Editing a minibinder against a Beggiatoa N-acetylglutamate synthase

The target, an acetyltransferase sequence from Beggiatoa N-acetylglutamate synthase: MAFISVAEPDDLSRIQRLLIDCHLPFEDLTPAHLQRFWVVKQGLTCIASIGLEEWGDIGLLRSLAVRFPHRNNDLASELVDMAELYAKDQKLKALYLLTTTAVAFFSKRHYQLITRENFPEVLKQTAEFHSLCPATAVCMWKPL

The starting design, a minibinder of 66 residues: MEYARLETELGSVVVPVEELAKIAKARPGERVELRDENGKLVALYLAGEPVWVEVRGKFYRLPKNN

In silico complex, binder last:
């Protein structure tokens, strides 16, 4: 059906547009982030993305976005699979994330709840951690 | 190293020609890991529609029709 591939430098503005349209944080993205962003493109349009921030031997998933989710609801799972494959290739020990809307989705993929207090301190420094409302955002994680 | 250009409606990628066997064998619904000559993951192919392949200026589909 599709290729999920590493973002190219020219994709920065296209990824930002996707994130804006999906109401996700986008303003901290740099070309360096794109080395660990994976995308699905249709022509010049980015229709889906996921990002990974590496912090030592752990990762922070971010920016999971899919346009037209009722047509593309399998893409989110496949994007998470791509990021997990990369993380395993890099010998990361665990993946972490924050979400307001996707708790059930990540739970089905074996991510577990973790309190904000127990969330890794190094990840609390990230723009992603600060961009989501503490009252509604849920912290989750998965050992690899 | 010889490379193939692969194209679908939802994306394109360049891979070593050795990776074409993975695509030819893929069944609909399978995920195929595509890697470069150093083993680095460069793409995930989500099988379900034929892929257009270009090698040395020649074009064909994989998997081939019955």
């Amino acid at each position: 059906m599709a290729f999920i591939s590493v973002a190219e430098p020219d994709d920065l503005s296209r990824i930002q547009r996707l994130l804006i349209d999906c109401h996700l944080p986008f303003e901290d993205l740099t070309p360096a982030h794109l080395q660990r962003f994976w995308v699905v493109k249709q022509g010049l349009t980015c229709i889906a993305s996921i990002g990974l921030e590496e912090w030592g031997d752990i990762g922070l998933l971010r920016s999971l976005a899919v346009r037209f989710p009722h047509r593309n609801n399998d893409l989110a799972s496949e994007l998470v699979d791509m990021a997990e494959l990369y993380a395993k290739d890099q010998k990361l020990k665990a993946l972490y994330l924050l979400t307001t809307t996707a708790v059930a989705f990540f739970s089905k993929r074996h991510y577990q709840l973790i309190t904000r207090e127990n969330f890794p301190e190094v990840l609390k420094q990230t723009a992603e951690f600060h961009s989501l409302c503490p009252a509604t955002a849920v912290c989750m994680w998965k050992p690899l | 190293m010889e490379y193939a250009r692969l194209e679908t409606e939802l994306g394109s990628v360049v891979v070593p020609v050795e990776e074409l066997a993975k695509i030819a064998k893929a069944r609909p619904g399978e995920r195929v890991e595509l890697r470069d000559e150093n083993g680095k993951l460069v793409a995930l192919y989500l099988a379900g529609e034929p892929v257009w392949v270009e090698v040395r200026g020649k074009f064909y589909r994989l998997p081939k029709n019955n």

The site centers on the target's first strand, Met1 to Val6. On one side lies a stretch of strand that includes Val40, Lys41 and Gln42. On the other lies a helix that presents nonpolar Met82 and Leu85, aromatic Tyr86, and acidic Glu78, Asp81 and Asp89. The binder's fourth strand pairs with the target's first through backbone hydrogen bonds, while its third strand faces the helix.

All structures and outcomes here are computed predictions of the interface, not measurements. Each candidate is made from the current lead, the best design so far, and compared with it.

1. Changing the binder's leucine 20 to isoleucine gives a candidate that outperforms the starting design in silico. The position lies in the binder's first helix, and neither side chain makes steady contact with the target, so the contacts do not explain the gain. An effect on the binder's own packing is possible. The candidate becomes the current lead.

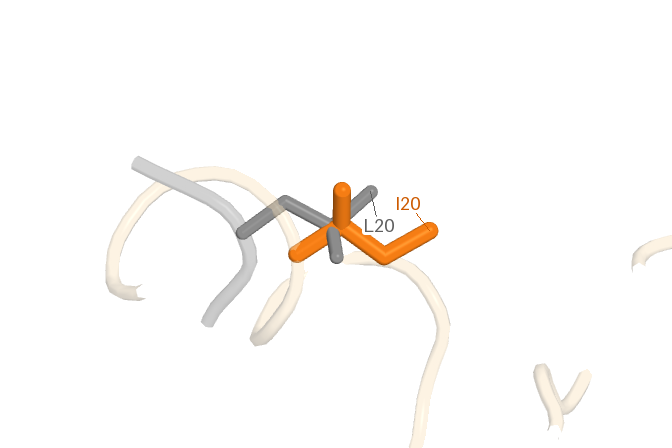
Leucine 20 to isoleucine, with the old side chain gray and the new one orange; target residues are blue in the close-ups, though none is near enough to appear here. Here and below, any dashes link polar atoms that lie close in one sampled model; the text goes by what most predictions agree on, which may be fewer bonds.

2. With leucine 34 changed to phenylalanine, the modelled interface deteriorates sharply. Leu34, on the binder's third strand, rests against the target's Phe3, whereas the larger ring only grazes it. The binder's Ile23 and Lys40 gain contacts with the target's Phe3 and Tyr86, respectively, but its Arg31 stops lying against Glu78. The rigid ring probably fits poorly and shifts its neighbors. Leu34 stays.

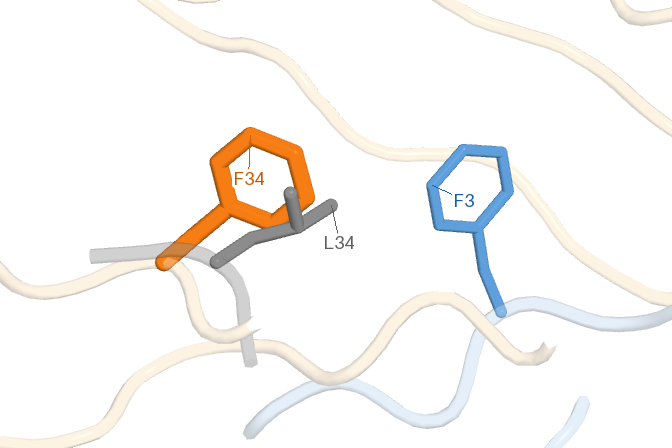
Leucine 34 to phenylalanine, shown with the target's Phe3.

3. The edit of arginine 35 to glutamine comes out far behind in the prediction. From the third strand, Arg35 forms a salt bridge with the target's Asp89; glutamine, shorter and neutral, finds no lasting partner. The binder's Arg31 also loses its packing against the target's Glu78, while its Leu10 picks up Ile47. Loss of the charge pair is the likeliest cause, and Arg35 is retained.

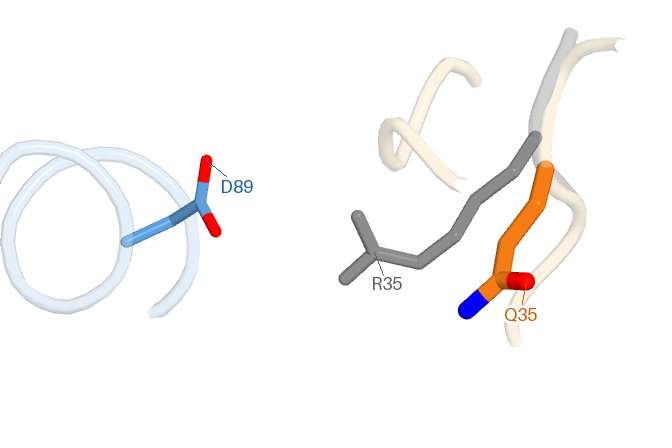
Arginine 35 to glutamine, shown with the target's Asp89.

4. Changing glycine 11 to serine yields a candidate predicted to bind much worse. Gly11, in the binder's second strand, makes a backbone hydrogen bond with the target's Lys41, and with serine the binder has no reliable placement on the target. This approach may need glycine's small size or its unusual backbone freedom. Gly11 stays.

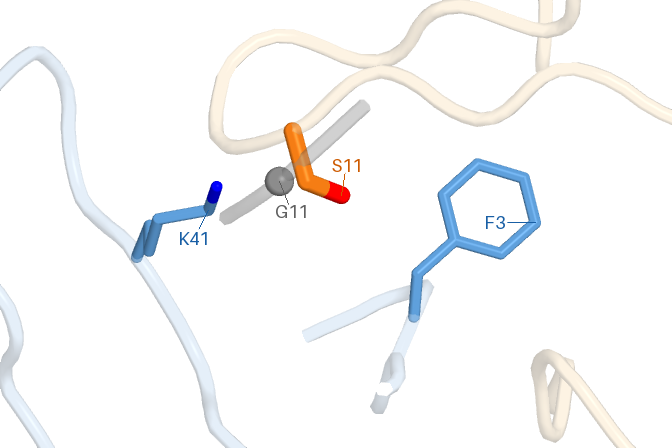
Glycine 11 to serine, shown with the target's Phe3 and Lys41.

5. The candidate changing glutamate 9 to arginine underperforms badly in silico. Glu9, in the loop between the binder's first two strands, hydrogen-bonds to the target's Gln42. With arginine, the model cannot settle on a bound arrangement. Replacing a hydrogen-bond acceptor with a longer donor of opposite charge plausibly disrupts this edge of the site, and the edit is dropped.

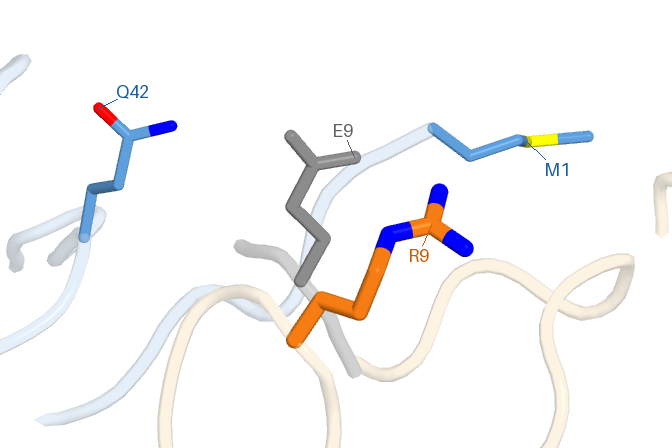
Glutamate 9 to arginine, shown with the target's Met1 and Gln42.

6. Changing leucine 41 to proline leaves the prediction about level. In its loop, the binder's Leu41 touches the target's Met82 and Leu85, while proline touches Leu85, Tyr86 and Asp89. Elsewhere, the binder's Leu10 trades its Gln42 contact and backbone bond to Phe3 for a Val40 contact and a backbone bond to Lys41. The binder's Val42 meets the target's Val6, and its Leu6 leaves Phe3. These exchanges seem to balance, and the current lead stands.

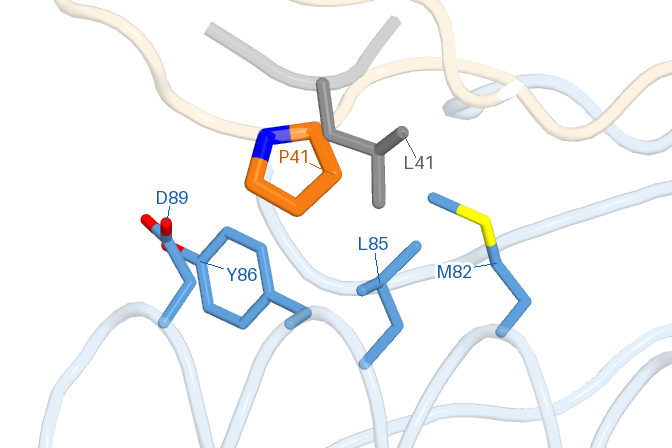
Leucine 41 to proline, shown with the target's Met82, Leu85, Tyr86 and Asp89.

7. When alanine 43 is changed to isoleucine, the modelled interface deteriorates severely. Ala43 sits in the binder's fourth strand, against the target's Ser5, and the isoleucine variant cannot be placed with confidence. A bulky, branched side chain probably keeps the paired strands from closing. Ala43 stays.

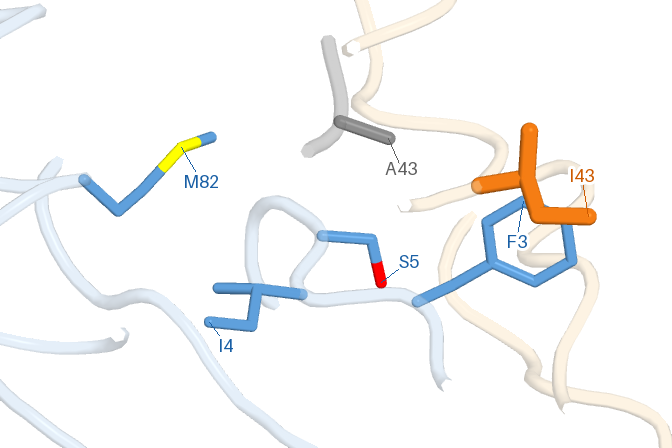
Alanine 43 to isoleucine, laid onto the earlier design's pose, with the target's Phe3, Ile4, Ser5 and Met82.

8. Two edits together, glutamate 7 to phenylalanine and glycine 11 to lysine, come out far behind in the prediction. In the current lead, Glu7 on the first strand only brushes the target's Phe3, and Gly11 bonds to the backbone of Lys41. The variant has no dependable bound structure. The result with serine makes losing glycine a reasonable suspect, but the effects of the two edits cannot be separated. Neither is kept.

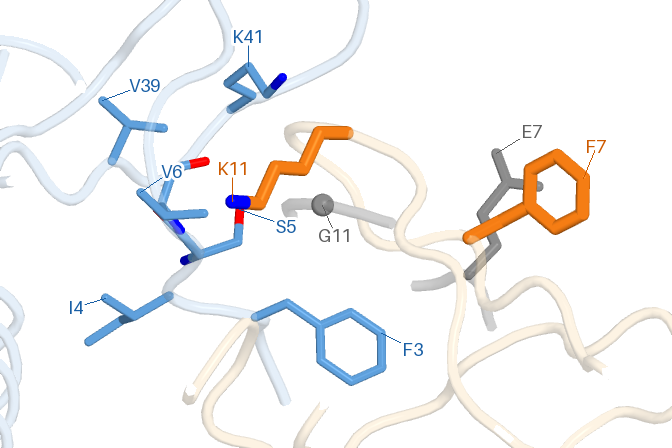
Glycine 11 to lysine and glutamate 7 to phenylalanine, laid onto the earlier design's pose, with the target's Phe3, Ile4, Ser5, Val6, Val39 and Lys41.

9. Changing glutamate 49 to methionine produces a candidate predicted to bind much better. Glu49, in the loop after the fourth strand, touches only the target's Met1, whereas methionine covers Met1, Ala2 and Phe3. A flexible, nonpolar chain should suit this hydrophobic patch better than a carboxylate. The shifts at the binder's Leu6, Leu10 and Val42 seen in candidate 6 recur, but they brought no net gain there, which points to methionine's own contacts. This becomes the current lead.

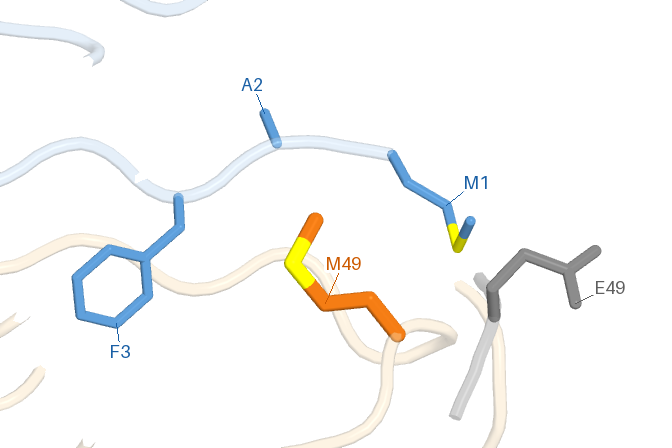
Glutamate 49 to methionine, shown with the target's Met1, Ala2 and Phe3.

10. The edit of phenylalanine 59 to glutamate performs about equally in silico. The position lies on the binder's sixth strand, where neither residue keeps in contact with the target. That probably explains why so different a side chain matters so little. The current lead keeps Phe59.

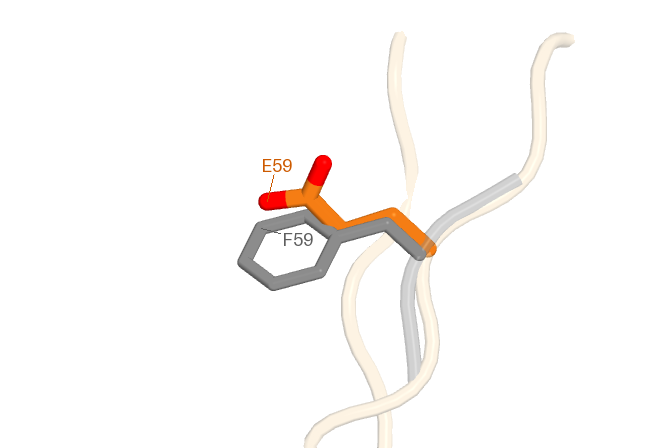
Phenylalanine 59 to glutamate, with no target residue close enough to be drawn.

11. With alanine 43 changed to valine, the candidate underperforms by a wide margin in silico. In the current lead, Ala43 nestles against both Phe3 and Ser5 of the target. Valine is smaller than isoleucine, yet it too leaves the binder's placement uncertain. Both branch close to the backbone, suggesting that there is little room beyond alanine's methyl group. The edit is discarded.

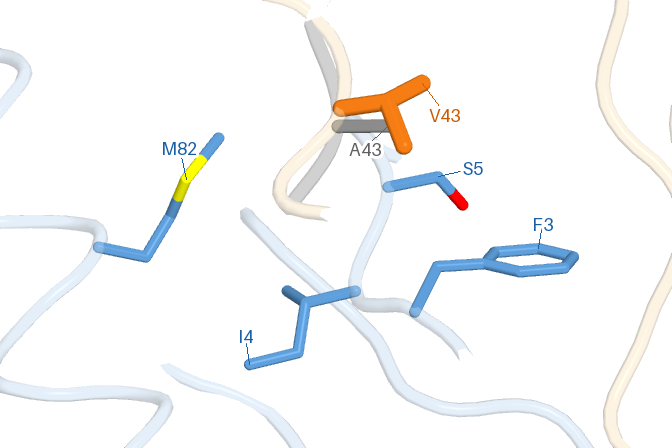
Alanine 43 to valine, shown with the target's Phe3, Ile4, Ser5 and Met82.

12. On changing glutamate 33 to proline and valine 55 to alanine together, the modelled interface improves. On the third strand, Glu33 makes only glancing contact with the target's Leu85, while proline sits against it, a sensible pairing of nonpolar surfaces. Position 55, on the fifth strand, has no steady target contact before or after, and the binder's Met49 gives up its contact with Phe3. Proline offers the more visible explanation, but neither edit is tested alone. Both enter the current lead.

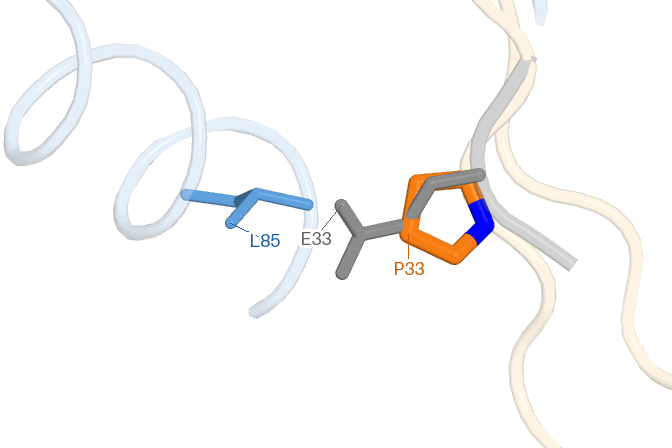
Glutamate 33 to proline, shown with the target's Leu85.

13. A change of leucine 44 to alanine is predicted to bind far worse. Leu44, in the fourth strand, forms a backbone hydrogen bond with the target's Ile4 and lays its side chain against Ile4 and Met82. No trustworthy complex emerges with alanine. Since alanine can make the same backbone bond, the likely loss is the hydrophobic bulk spanning the target's strand and helix. Leu44 stays.

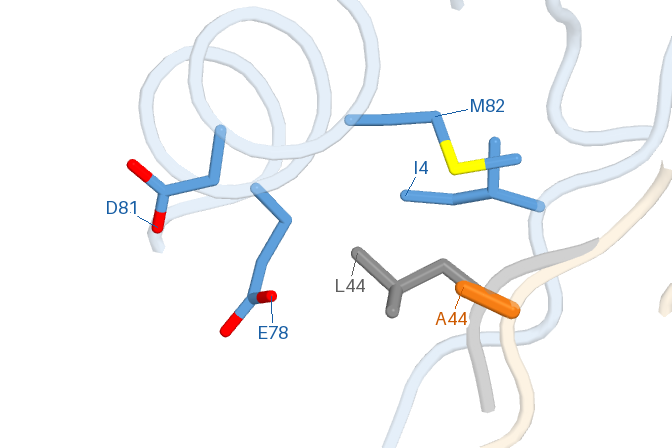
Leucine 44 to alanine, shown with the target's Ile4, Glu78, Asp81 and Met82.

14. The candidate changing methionine 49 to glutamine comes out well behind in the prediction. The binder's Met49 lies against the target's Met1 and Ala2; with glutamine, similar in length but polar, the docking becomes unreliable. This fits a preference for nonpolar contact here, although earlier designs do dock with glutamate, so polarity alone does not explain the size of the drop. Met49 is retained.

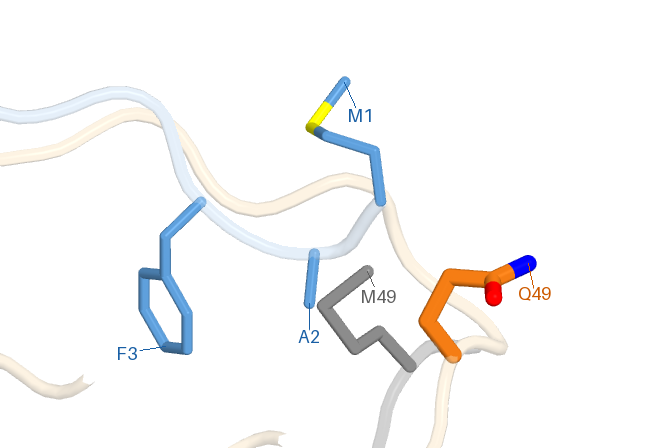
Methionine 49 to glutamine, shown with the target's Met1, Ala2 and Phe3.

15. After valine 13 is changed to methionine, the modelled interface deteriorates greatly. Val13, on the second strand, is among the binder side chains surrounding the target's Phe3. The methionine variant finds no convincing position on the target, perhaps because the longer chain crowds that ring or supports the strand less well. Val13 stays.

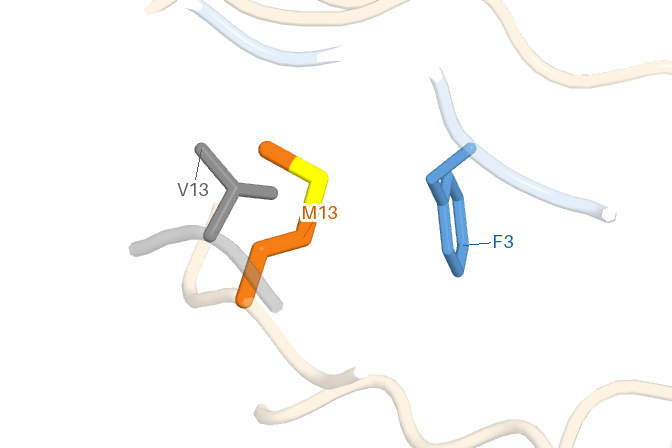
Valine 13 to methionine, shown with the target's Phe3.

16. Changing arginine 35 to isoleucine gives a candidate that heavily underperforms in silico. Isoleucine cannot form Arg35's salt bridge with the target's Asp89, and the binder is left without a well-defined placement. With polar and nonpolar replacements both falling behind, arginine's charge and reach appear to be what matters. The edit is not kept.

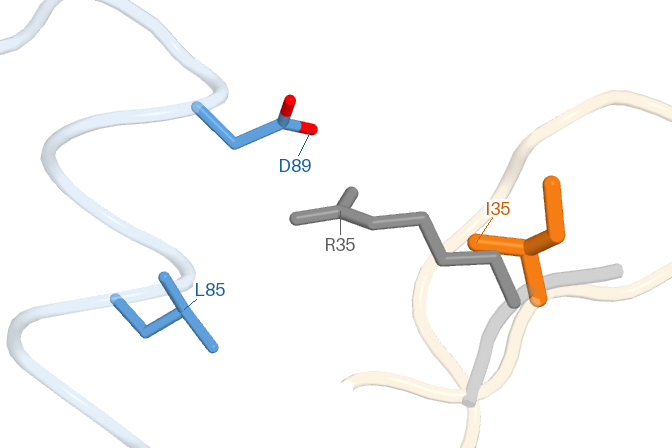
Arginine 35 to isoleucine, shown with the target's Leu85 and Asp89.

The best design overall is candidate 12, which carries Ile20, Pro33, Met49 and Ala55. Its interface is modelled with confidence, and it is predicted to bind far better than the starting design.

Its sequence: MEYARLETELGSVVVPVEEIAKIAKARPGERVPLRDENGKLVALYLAGMPVWVEARGKFYRLPKNN

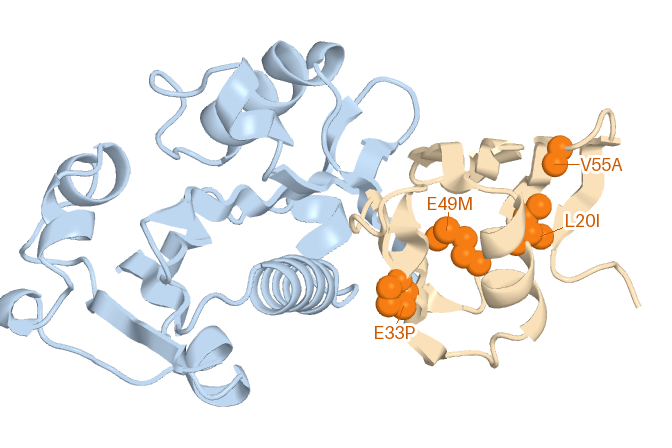
The whole final complex, with the target pale blue, the binder pale orange and the side chains that differ from the start as orange spheres.

Against this target, the predictions favor a binder that pairs closely with the first strand. In the final model, the binder's Val42, Leu44 and Leu46 make backbone bonds to the target's Val6, Ile4 and Ala2, and its Leu10 makes one to Lys41. Within that pairing, position 43 does best as a small alanine, while position 44 calls for leucine's hydrophobic bulk against Ile4 and Met82. The target's Phe3 is enclosed by the binder's Thr8, Val13, Ala43 and Tyr45, and its Met1 and Ala2 favor a flexible, nonpolar methionine at position 49.

Along the target's helix, the predictions favor positive charge opposite the acids: the binder's Arg35 meets Asp89, and its Arg31, never edited, meets Glu78 and Asp81. Between them, the target's Leu85 accommodates nonpolar side chains, leucine or proline at binder position 41 and proline at 33. The predictions argue against enlarging the binder's residues at 13, 34 or 43, shrinking Leu44, replacing Gly11, reversing the charge at 9, making position 49 polar or removing the charge at 35.